Designing a minibinder against a CRP/FNR family regulator

A surface of methionines, leucines and tyrosines bordered by charged residues poses a double problem: a binder must cover the greasy patch while accommodating the polar groups around it. This largely helical site belonged to an anaerobic regulatory protein of the CRP/FNR family from Sphingobacteriaceae. All structures and binding effects described here were computed, not measured.

Target sequence: MSLIHKTFAGLLEPALIEEIDQVATLKVFQEGDVIVDFGQYVKMMPLLLQGAIKIMRLDETEGELLLYYLEKGETCTMSIACCVGDKKSEIRALAETESTVAMVPNMYLNTWLSKYASWRNFIMNSYAERMNEMLQAVDSLAFSNMEERIESYLVEKAKLLDDRILTLTHQQIATELNTSRVVVSRLLKKLENEHKIVLLRNEIRVLV

Starting binder sequence: MTFEEFMEYLKEKGFEEEFIELVREIYEIFEEYGYEEEGQEEILRKFNELLKMALNSDPDFLKDVLYAFSRLHFLMMEQ

In silico complex, binder last:
Amino acid sequence: MSLIHKTFAGLLEPALIEEIDQVATLKVFQEGDVIVDFGQYVKMMPLLLQGAIKIMRLDETEGELLLYYLEKGETCTMSIACCVGDKKSEIRALAETESTVAMVPNMYLNTWLSKYASWRNFIMNSYAERMNEMLQAVDSLAFSNMEERIESYLVEKAKLLDDRILTLTHQQIATELNTSRVVVSRLLKKLENEHKIVLLRNEIRVLV
Amino acid sequence: MTFEEFMEYLKEKGFEEEFIELVREIYEIFEEYGYEEEGQEEILRKFNELLKMALNSDPDFLKDVLYAFSRLHFLMMEQ
């Protein structure tokens, strides 16, 4: 039984699984590899079979913003929209870990929307999951904890250096706290809105 | 694309008024509550209504629906 069959058995109609197995190209991506990049026309839709994929969009101030992660048996809803709409990608998909992905030519995706109820349900459930993940912030408690961790890190650093004005990049903070630059950037803005810091050009002033 | 431009896009593409109103309601609730738990249940309930409308629509129109969902998600993430 192929990895595609193992992944989608019980989710998709058997006839659809066979079509995916016939037309998809399996690719293995290493951590950090780009699967879909900003501004590209999306010719292939990724179906994640193993690993994890990070979906990013452009942000006006920080360059990139994390939208969500994909897990086994999922696809990127933004990539689907680009595939069916012949539009350039507004997102970047990166392998968060070593990932095995079924790359499906976009010509099949429109046909399957017409032909397979299981495909329509699969796509709609993907959108439902993405909305739920965004709103409920499955990591809501972890997100709150990360805000506290960033605040504590900045306070401790300011004490260590005996200077409330810190020359730190968002990436440096992200690396030290084992998180993404986008998460740090967003939480620093939240801390500034809470009047706990002031964000300066290439500097962070600690107020607490 | 601004939210107002998105609403015009939906009208020009021929989306039903009920669909358009649900999209507006979701966005307005999100603008008020953001990532706060308050409002989440209502947004999810309304989005599930949109998903049901999509499943009952002409399959040939589904691609426009999927684009609309992605655009809504993208706009909500902008603030």
């Amino acid at each position: 039984m192929s990895l595609i069959h193992k992944t989608f058995a019980g989710l998709l109609e058997p006839a659809l699984i066979e079509e995916i197995d016939q037309v998809a190209t399996l690719k293995v991506f290493q951590e950090g590899d780009v699967i879909v990049d900003f501004g590209q026309y999306v010719k292939m839709m990724p179906l994640l079979l193993q690993g994890a994929i990070k979906i990013m969009r452009l942000d006006e101030t920080e360059g990139e913003l994390l939208l969500y992660y994909l897990e086994k048996g999922e696809t990127c809803t933004m990539s689907i929209a680009c595939c069916v709409g012949d539009k350039k990608s507004e997102i970047r998909a990166l392998a968060e870990t070593e990932s095995t992905v079924a790359m499906v030519p976009n010509m099949y995706l429109n046909t399957w929307l017409s032909k397979y109820a299981s495909w329509r349900n699969f796509i709609m459930n993907s959108y439902a999951e993405r909305m739920n993940e965004m709103l409920q912030a499955v990591d809501s408690l972890a997100f709150s904890n990360m805000e506290e961790r960033i605040e504590s890190y900045l306070v401790e650093k300011a004490k260590l250096l005996d200077d409330r004005i810190l020359t730190l990049t968002h990436q440096q903070i992200a690396t030290e706290l084992n998180t993404s630059r986008v998460v740090v950037s967003r939480l620093l803005k939240k801390l500034e809105n809470e009047h706990k810091i002031v964000l300066l050009r290439n500097e962070i002033r600690v107020l607490v | 694309m601004t939210f107002e431009e998105f609403m015009e896009y939906l009208k020009e593409k021929g989306f039903e008024e009920e669909f358009i109103e649900l999209v507006r309601e979701i966005y307005e609730i999100f603008e008020e509550y953001g990532y706060e738990e308050e409002g989440q249940e209502e947004i999810l309930r309304k989005f599930n209504e949109l998903l049901k409308m999509a499943l009952n629509s002409d399959p040939d129109f589904l691609k426009d629906v999927l684009y609309a969902f992605s655009r809504l998600h993208f706009l909500m993430m902008e603030q």

The 79-residue binder met the target mainly through its third and fourth helices. Each step was built on, and compared with, the best design so far, called the template.

Changing binder Glu31 to Lys gave higher predicted affinity. Neither side chain at this second-helix position made steady contact with the target, and the binder's Met77 lost a backbone hydrogen bond to target Arg57, so the contacts did not explain the gain. Lys31 entered the template.

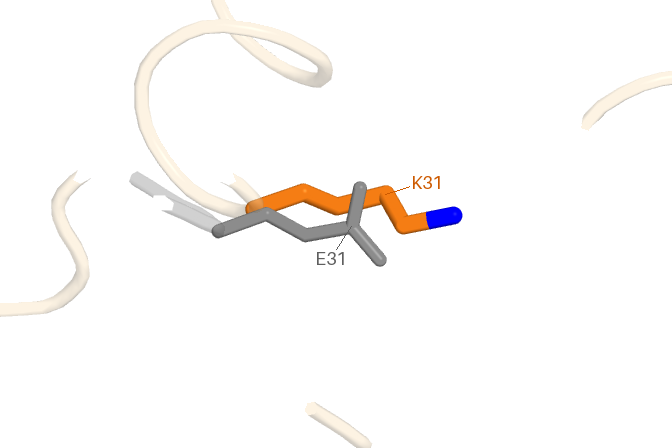
Glu31 to Lys, with no target residue near enough to draw; close-ups show old side chains in gray, new ones in orange and target residues in blue. Only one of the repeated predictions is pictured each time, with dashes for its possible hydrogen bonds; only those that persist from model to model count as bonds in the text.

With Met77 to Ala, the modelled interface deteriorated. Late in the fourth helix, methionine had rested against target Leu67 and Met134, which alanine only grazed. A methyl group was probably too short to cover these hydrophobic neighbors, and Met77 stayed.

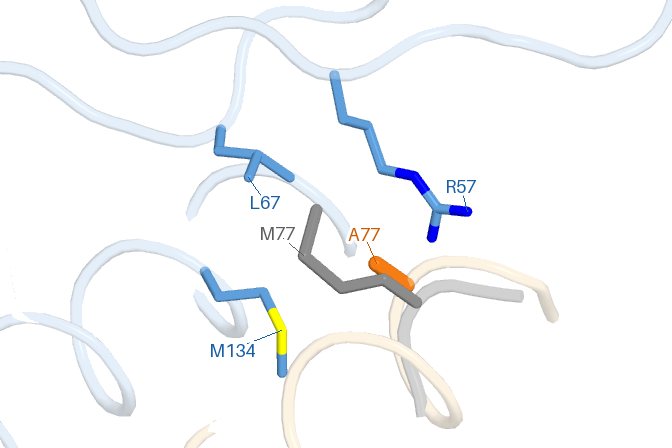
Met77 to Ala, with target Arg57, Leu67 and Met134.

Lys13 to Glu together with Arg71 to Gln lowered predicted affinity, and both were dropped. Position 13, in the first helix, had no steady target contact either way. Arg71, in the fourth, had formed a salt bridge with target Glu90 that neutral glutamine did not replace, making it the likelier cause.

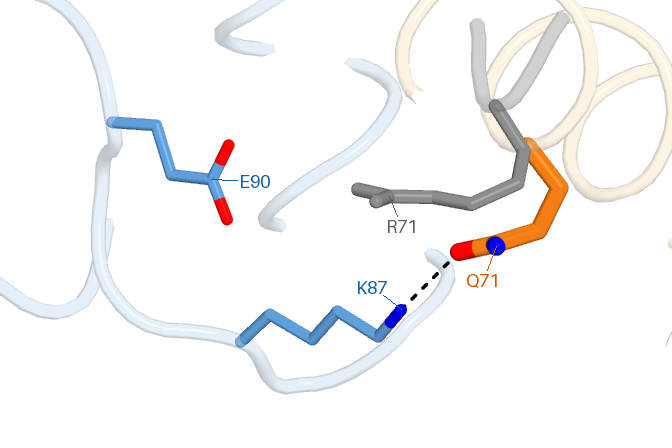
Arg71 to Gln, with target Lys87 and Glu90.

The next step combined Tyr67 to Ile, Ser70 to Gly and Glu78 to Tyr, and the modelled interface deteriorated. Along the fourth helix, position 67 shifted from target Lys87 to Val84 and Gly85, glycine lost serine's hydrogen bond to target Tyr127, and Tyr78 lay against target Arg57 where glutamate had made a salt bridge. Either polar loss could have mattered. The template was unchanged.

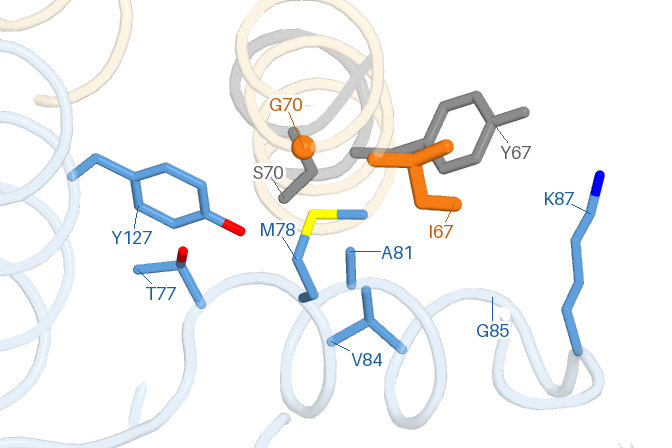
Tyr67 to Ile and Ser70 to Gly, with target residues including Val84, Lys87 and Tyr127.

Predicted affinity was far lower after Phe30 to Leu and Pro59 to Ile, and the pair was discarded. Phe30 had reached from the second helix to target Leu135, while Pro59, at the head of the fourth, had touched target Ser114. The variant could not be placed reliably on the target, leaving no new contacts to interpret.

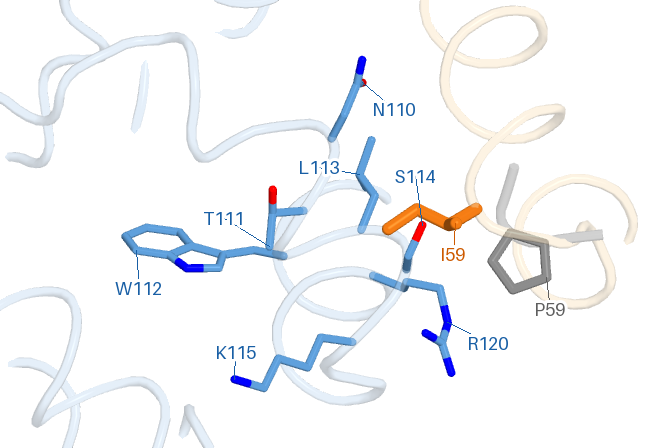
Pro59 to Ile laid onto the earlier pose, with target residues including Leu113, Ser114 and Arg120.

Leu44 to Pro, Phe69 to Met and Phe74 to Tyr made the modelled interface deteriorate sharply, and none was kept. Leu44 had covered target Met131, Asn132 and Leu135; Phe69, target Met124 and Tyr127; and Phe74, target Arg57, Met78 and Glu90. No dependable binding arrangement emerged. Proline, lacking a backbone NH, may have disrupted the third helix, though its effect was not isolated.

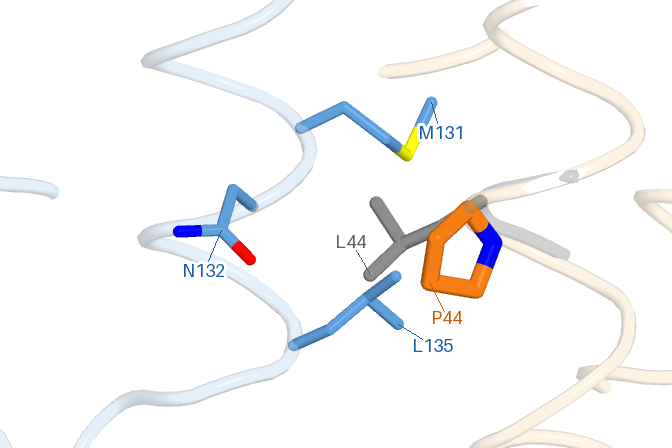
Leu44 to Pro laid onto the earlier pose, with target Met131, Asn132 and Leu135.

Pro59 to Lys, on its own, gave much lower predicted affinity and was rejected. The proline had sat against target Ser114, whereas the variant's position was uncertain. Proline's rigid ring may have helped start the fourth helix, and a flexible cation may have been unwelcome near target Arg120.

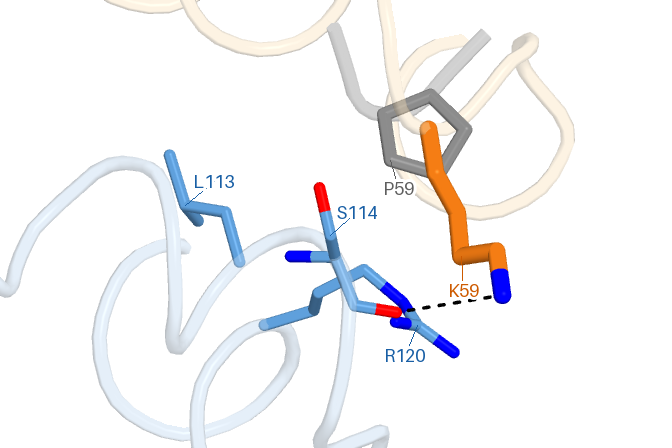
Pro59 to Lys, with target Leu113, Ser114 and Arg120.

The modelled interface deteriorated severely with His73 to Lys, so histidine remained. Its ring had projected from the fourth helix onto target Met78, Arg130 and Met134. Lysine yielded no trustworthy complex, plausibly because it removed a flat packing surface and put positive charge beside the arginine.

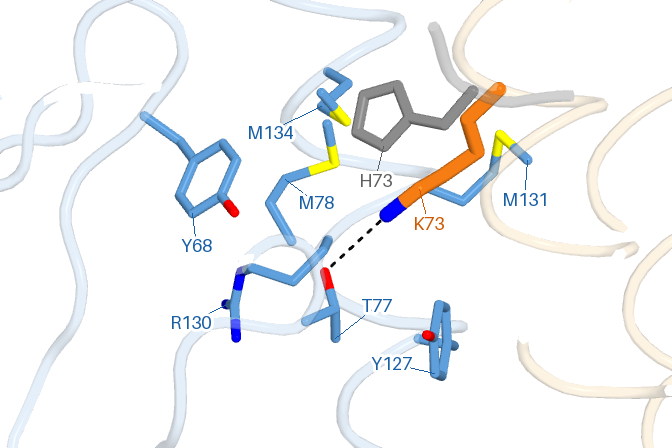
His73 to Lys, with target residues including Met78, Arg130 and Met134.

Pairing Leu51 to Phe with Phe74 to Leu left predicted affinity far lower, and neither was retained. Leu51, in the third helix, had fitted against target Met124 and Ala128, and Phe74 against target Arg57, Met78 and Glu90. Crowding at one position or lost coverage at the other was conceivable, but the model was too uncertain to tell.

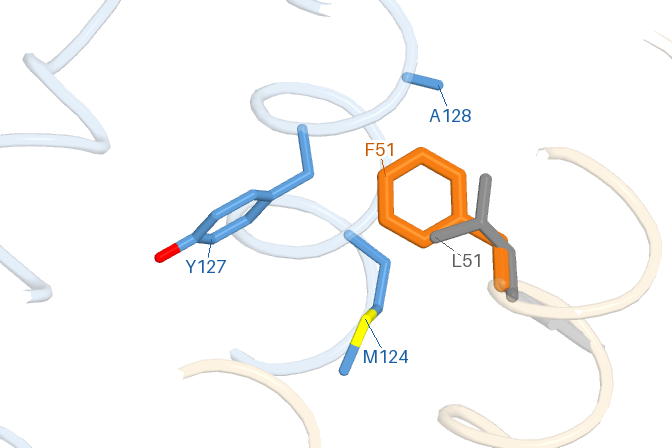
Leu51 to Phe laid onto the earlier pose, with target Met124, Tyr127 and Ala128.

When Ser70 to Leu accompanied His73 to Asn, the modelled interface deteriorated greatly, and the template stood. Leucine lacked the hydroxyl that had bonded to target Tyr127, and asparagine lacked the ring that had covered the target methionines. With no credible placement, blame could not be divided.

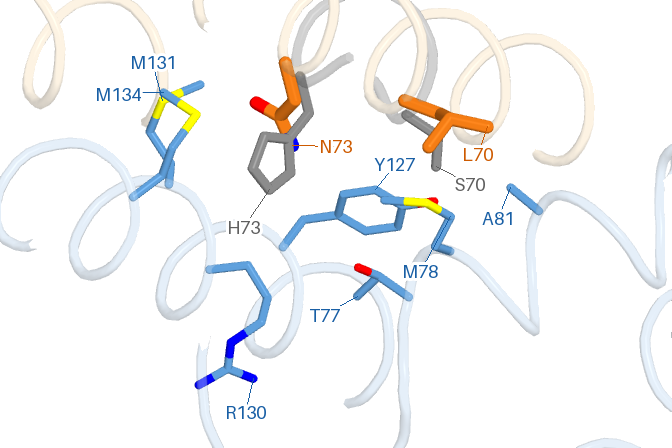
Ser70 to Leu and His73 to Asn, with target residues including Met78, Tyr127 and Met134.

Pro59 to Asp lowered predicted affinity and was set aside. Aspartate still touched target Ser114, but binder Tyr67 lost contact with target Lys87. Negative charge generally suits a helix's amino terminus, perhaps explaining why aspartate cost less than lysine had while still falling short of proline.

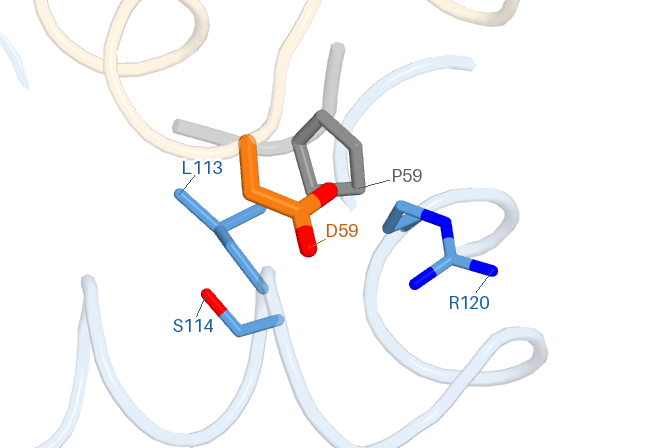
Pro59 to Asp, with target Leu113, Ser114 and Arg120.

Tested alone, Phe74 to Tyr made the modelled interface deteriorate. The ring still met target Arg57 and Met78 but no longer Glu90, suggesting that the added hydroxyl disturbed its seating without gaining a hydrogen bond. Phenylalanine was retained.

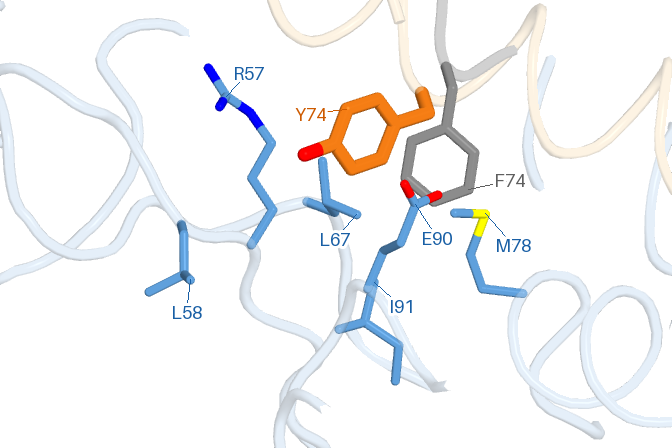
Phe74 to Tyr, with target residues including Arg57, Met78 and Glu90.

Predicted affinity was far higher with His73 to Tyr. Tyrosine kept histidine's contacts with target Met78, Arg130 and Met134 and extended to target Leu67 and Tyr68, although binder Leu66 lost touch with target Met124. A larger, neutral aromatic ring apparently filled this recess better, consistent with lysine's poor showing. Tyr73 joined the template.

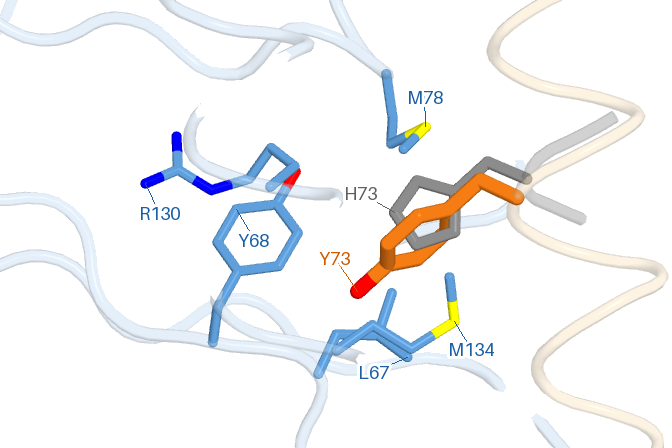
His73 to Tyr, with target Leu67, Tyr68, Met78, Arg130 and Met134.

Leu44 to Arg, Leu66 to Met and Gln79 to Leu together improved the modelled interface, and all were carried forward. Arg44 hydrogen-bonded to target Asn132 while still lying against Leu135. Met66 preserved contacts with target Ile123 and Tyr127 and reached Ile80 and Leu109, as a flexible hydrophobic chain might. The terminal residue 79 had no steady contact before or after. Elsewhere, binder Tyr35 met target Val138, binder Asp60 bonded to target Ser114, and binder Ala54 left target Met124. No single substitution could be credited.

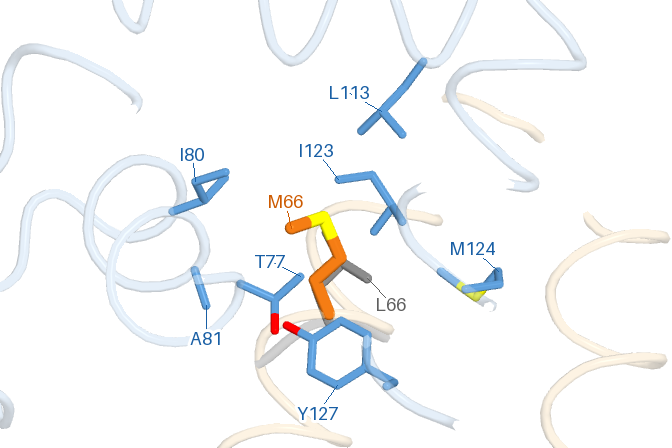
Leu66 to Met, with target residues including Ile80, Ile123 and Tyr127.

Asp60 to Gln with Ser70 to Thr raised predicted affinity, and this became the template. Gln60, early in the fourth helix, gave up the hydrogen bond to target Ser114. Thr70 kept the bond to target Tyr127 and added packing against target Met78 and Ala81. Binder Phe30 and Phe74 lost contact with target Val138 and Met78, respectively. Threonine's extra methyl offered the readier explanation, but was never tested alone.

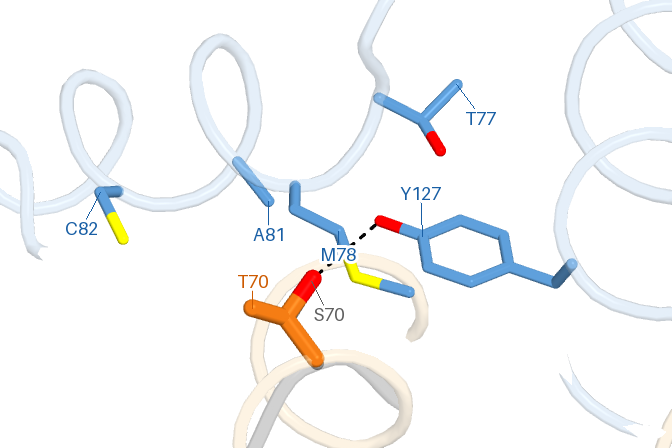
Ser70 to Thr, with target residues including Met78, Ala81 and Tyr127.

After Tyr35 to Val and Met66 to Tyr, the modelled interface deteriorated sharply, and both were rejected. In a binder loop, Val35 still met target Val138 and Phe143 and added Asp139 and Ala142. Tyr66 exchanged target Ile80 and Leu109 for Leu113 and Met124. Binder Phe30 and Ala54 regained contacts, while binder Met77 lost target Leu67. The rigid ring may have fitted less well than methionine, though valine could equally have contributed.

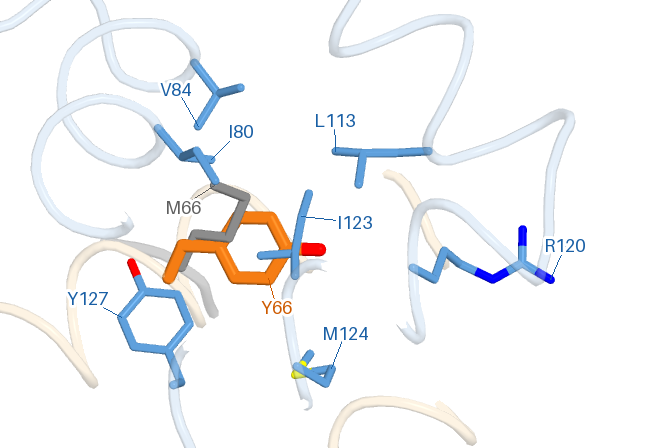
Met66 to Tyr, with target residues including Ile80, Leu113, Met124 and Tyr127.

The best design overall carried Lys31, Arg44, Gln60, Met66, Thr70, Tyr73 and Leu79. Its interface was confidently modelled, and its predicted affinity was far higher than at the start.

Final binder sequence: MTFEEFMEYLKEKGFEEEFIELVREIYEIFKEYGYEEEGQEEIRRKFNELLKMALNSDPQFLKDVMYAFTRLYFLMMEL

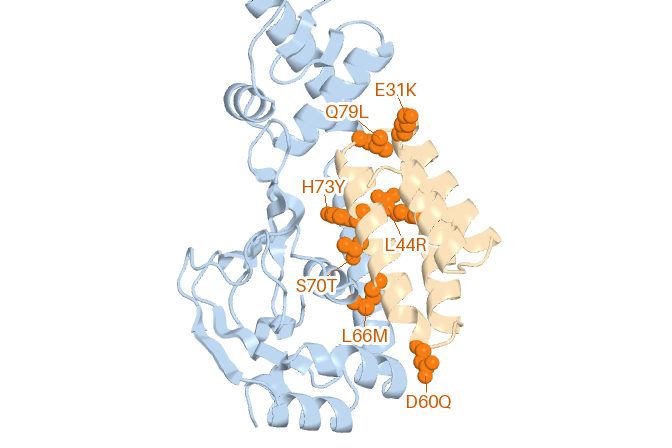
The final complex, with the target pale blue, the binder pale orange and side chains differing from the start as orange spheres.

The predictions favored a hydrophobic fourth helix with well-placed polar partners. Single substitutions argued for tyrosine at binder position 73, long hydrophobic Met77, hydroxyl-free Phe74 and rigid Pro59. Combined steps suggested flexible methionine at 66, a small hydroxyl side chain at 70 facing target Tyr127, and Arg71 and Glu78 pairing with target Glu90 and Arg57. On the third helix, Phe47 and Leu51 covered the target from Met124 to Met131, while Arg44 supplied both packing and a hydrogen bond. The models disfavored charge at 59, lysine at 73 and truncation at 77 and, less certainly, proline at 44 and added bulk at 51 or 66.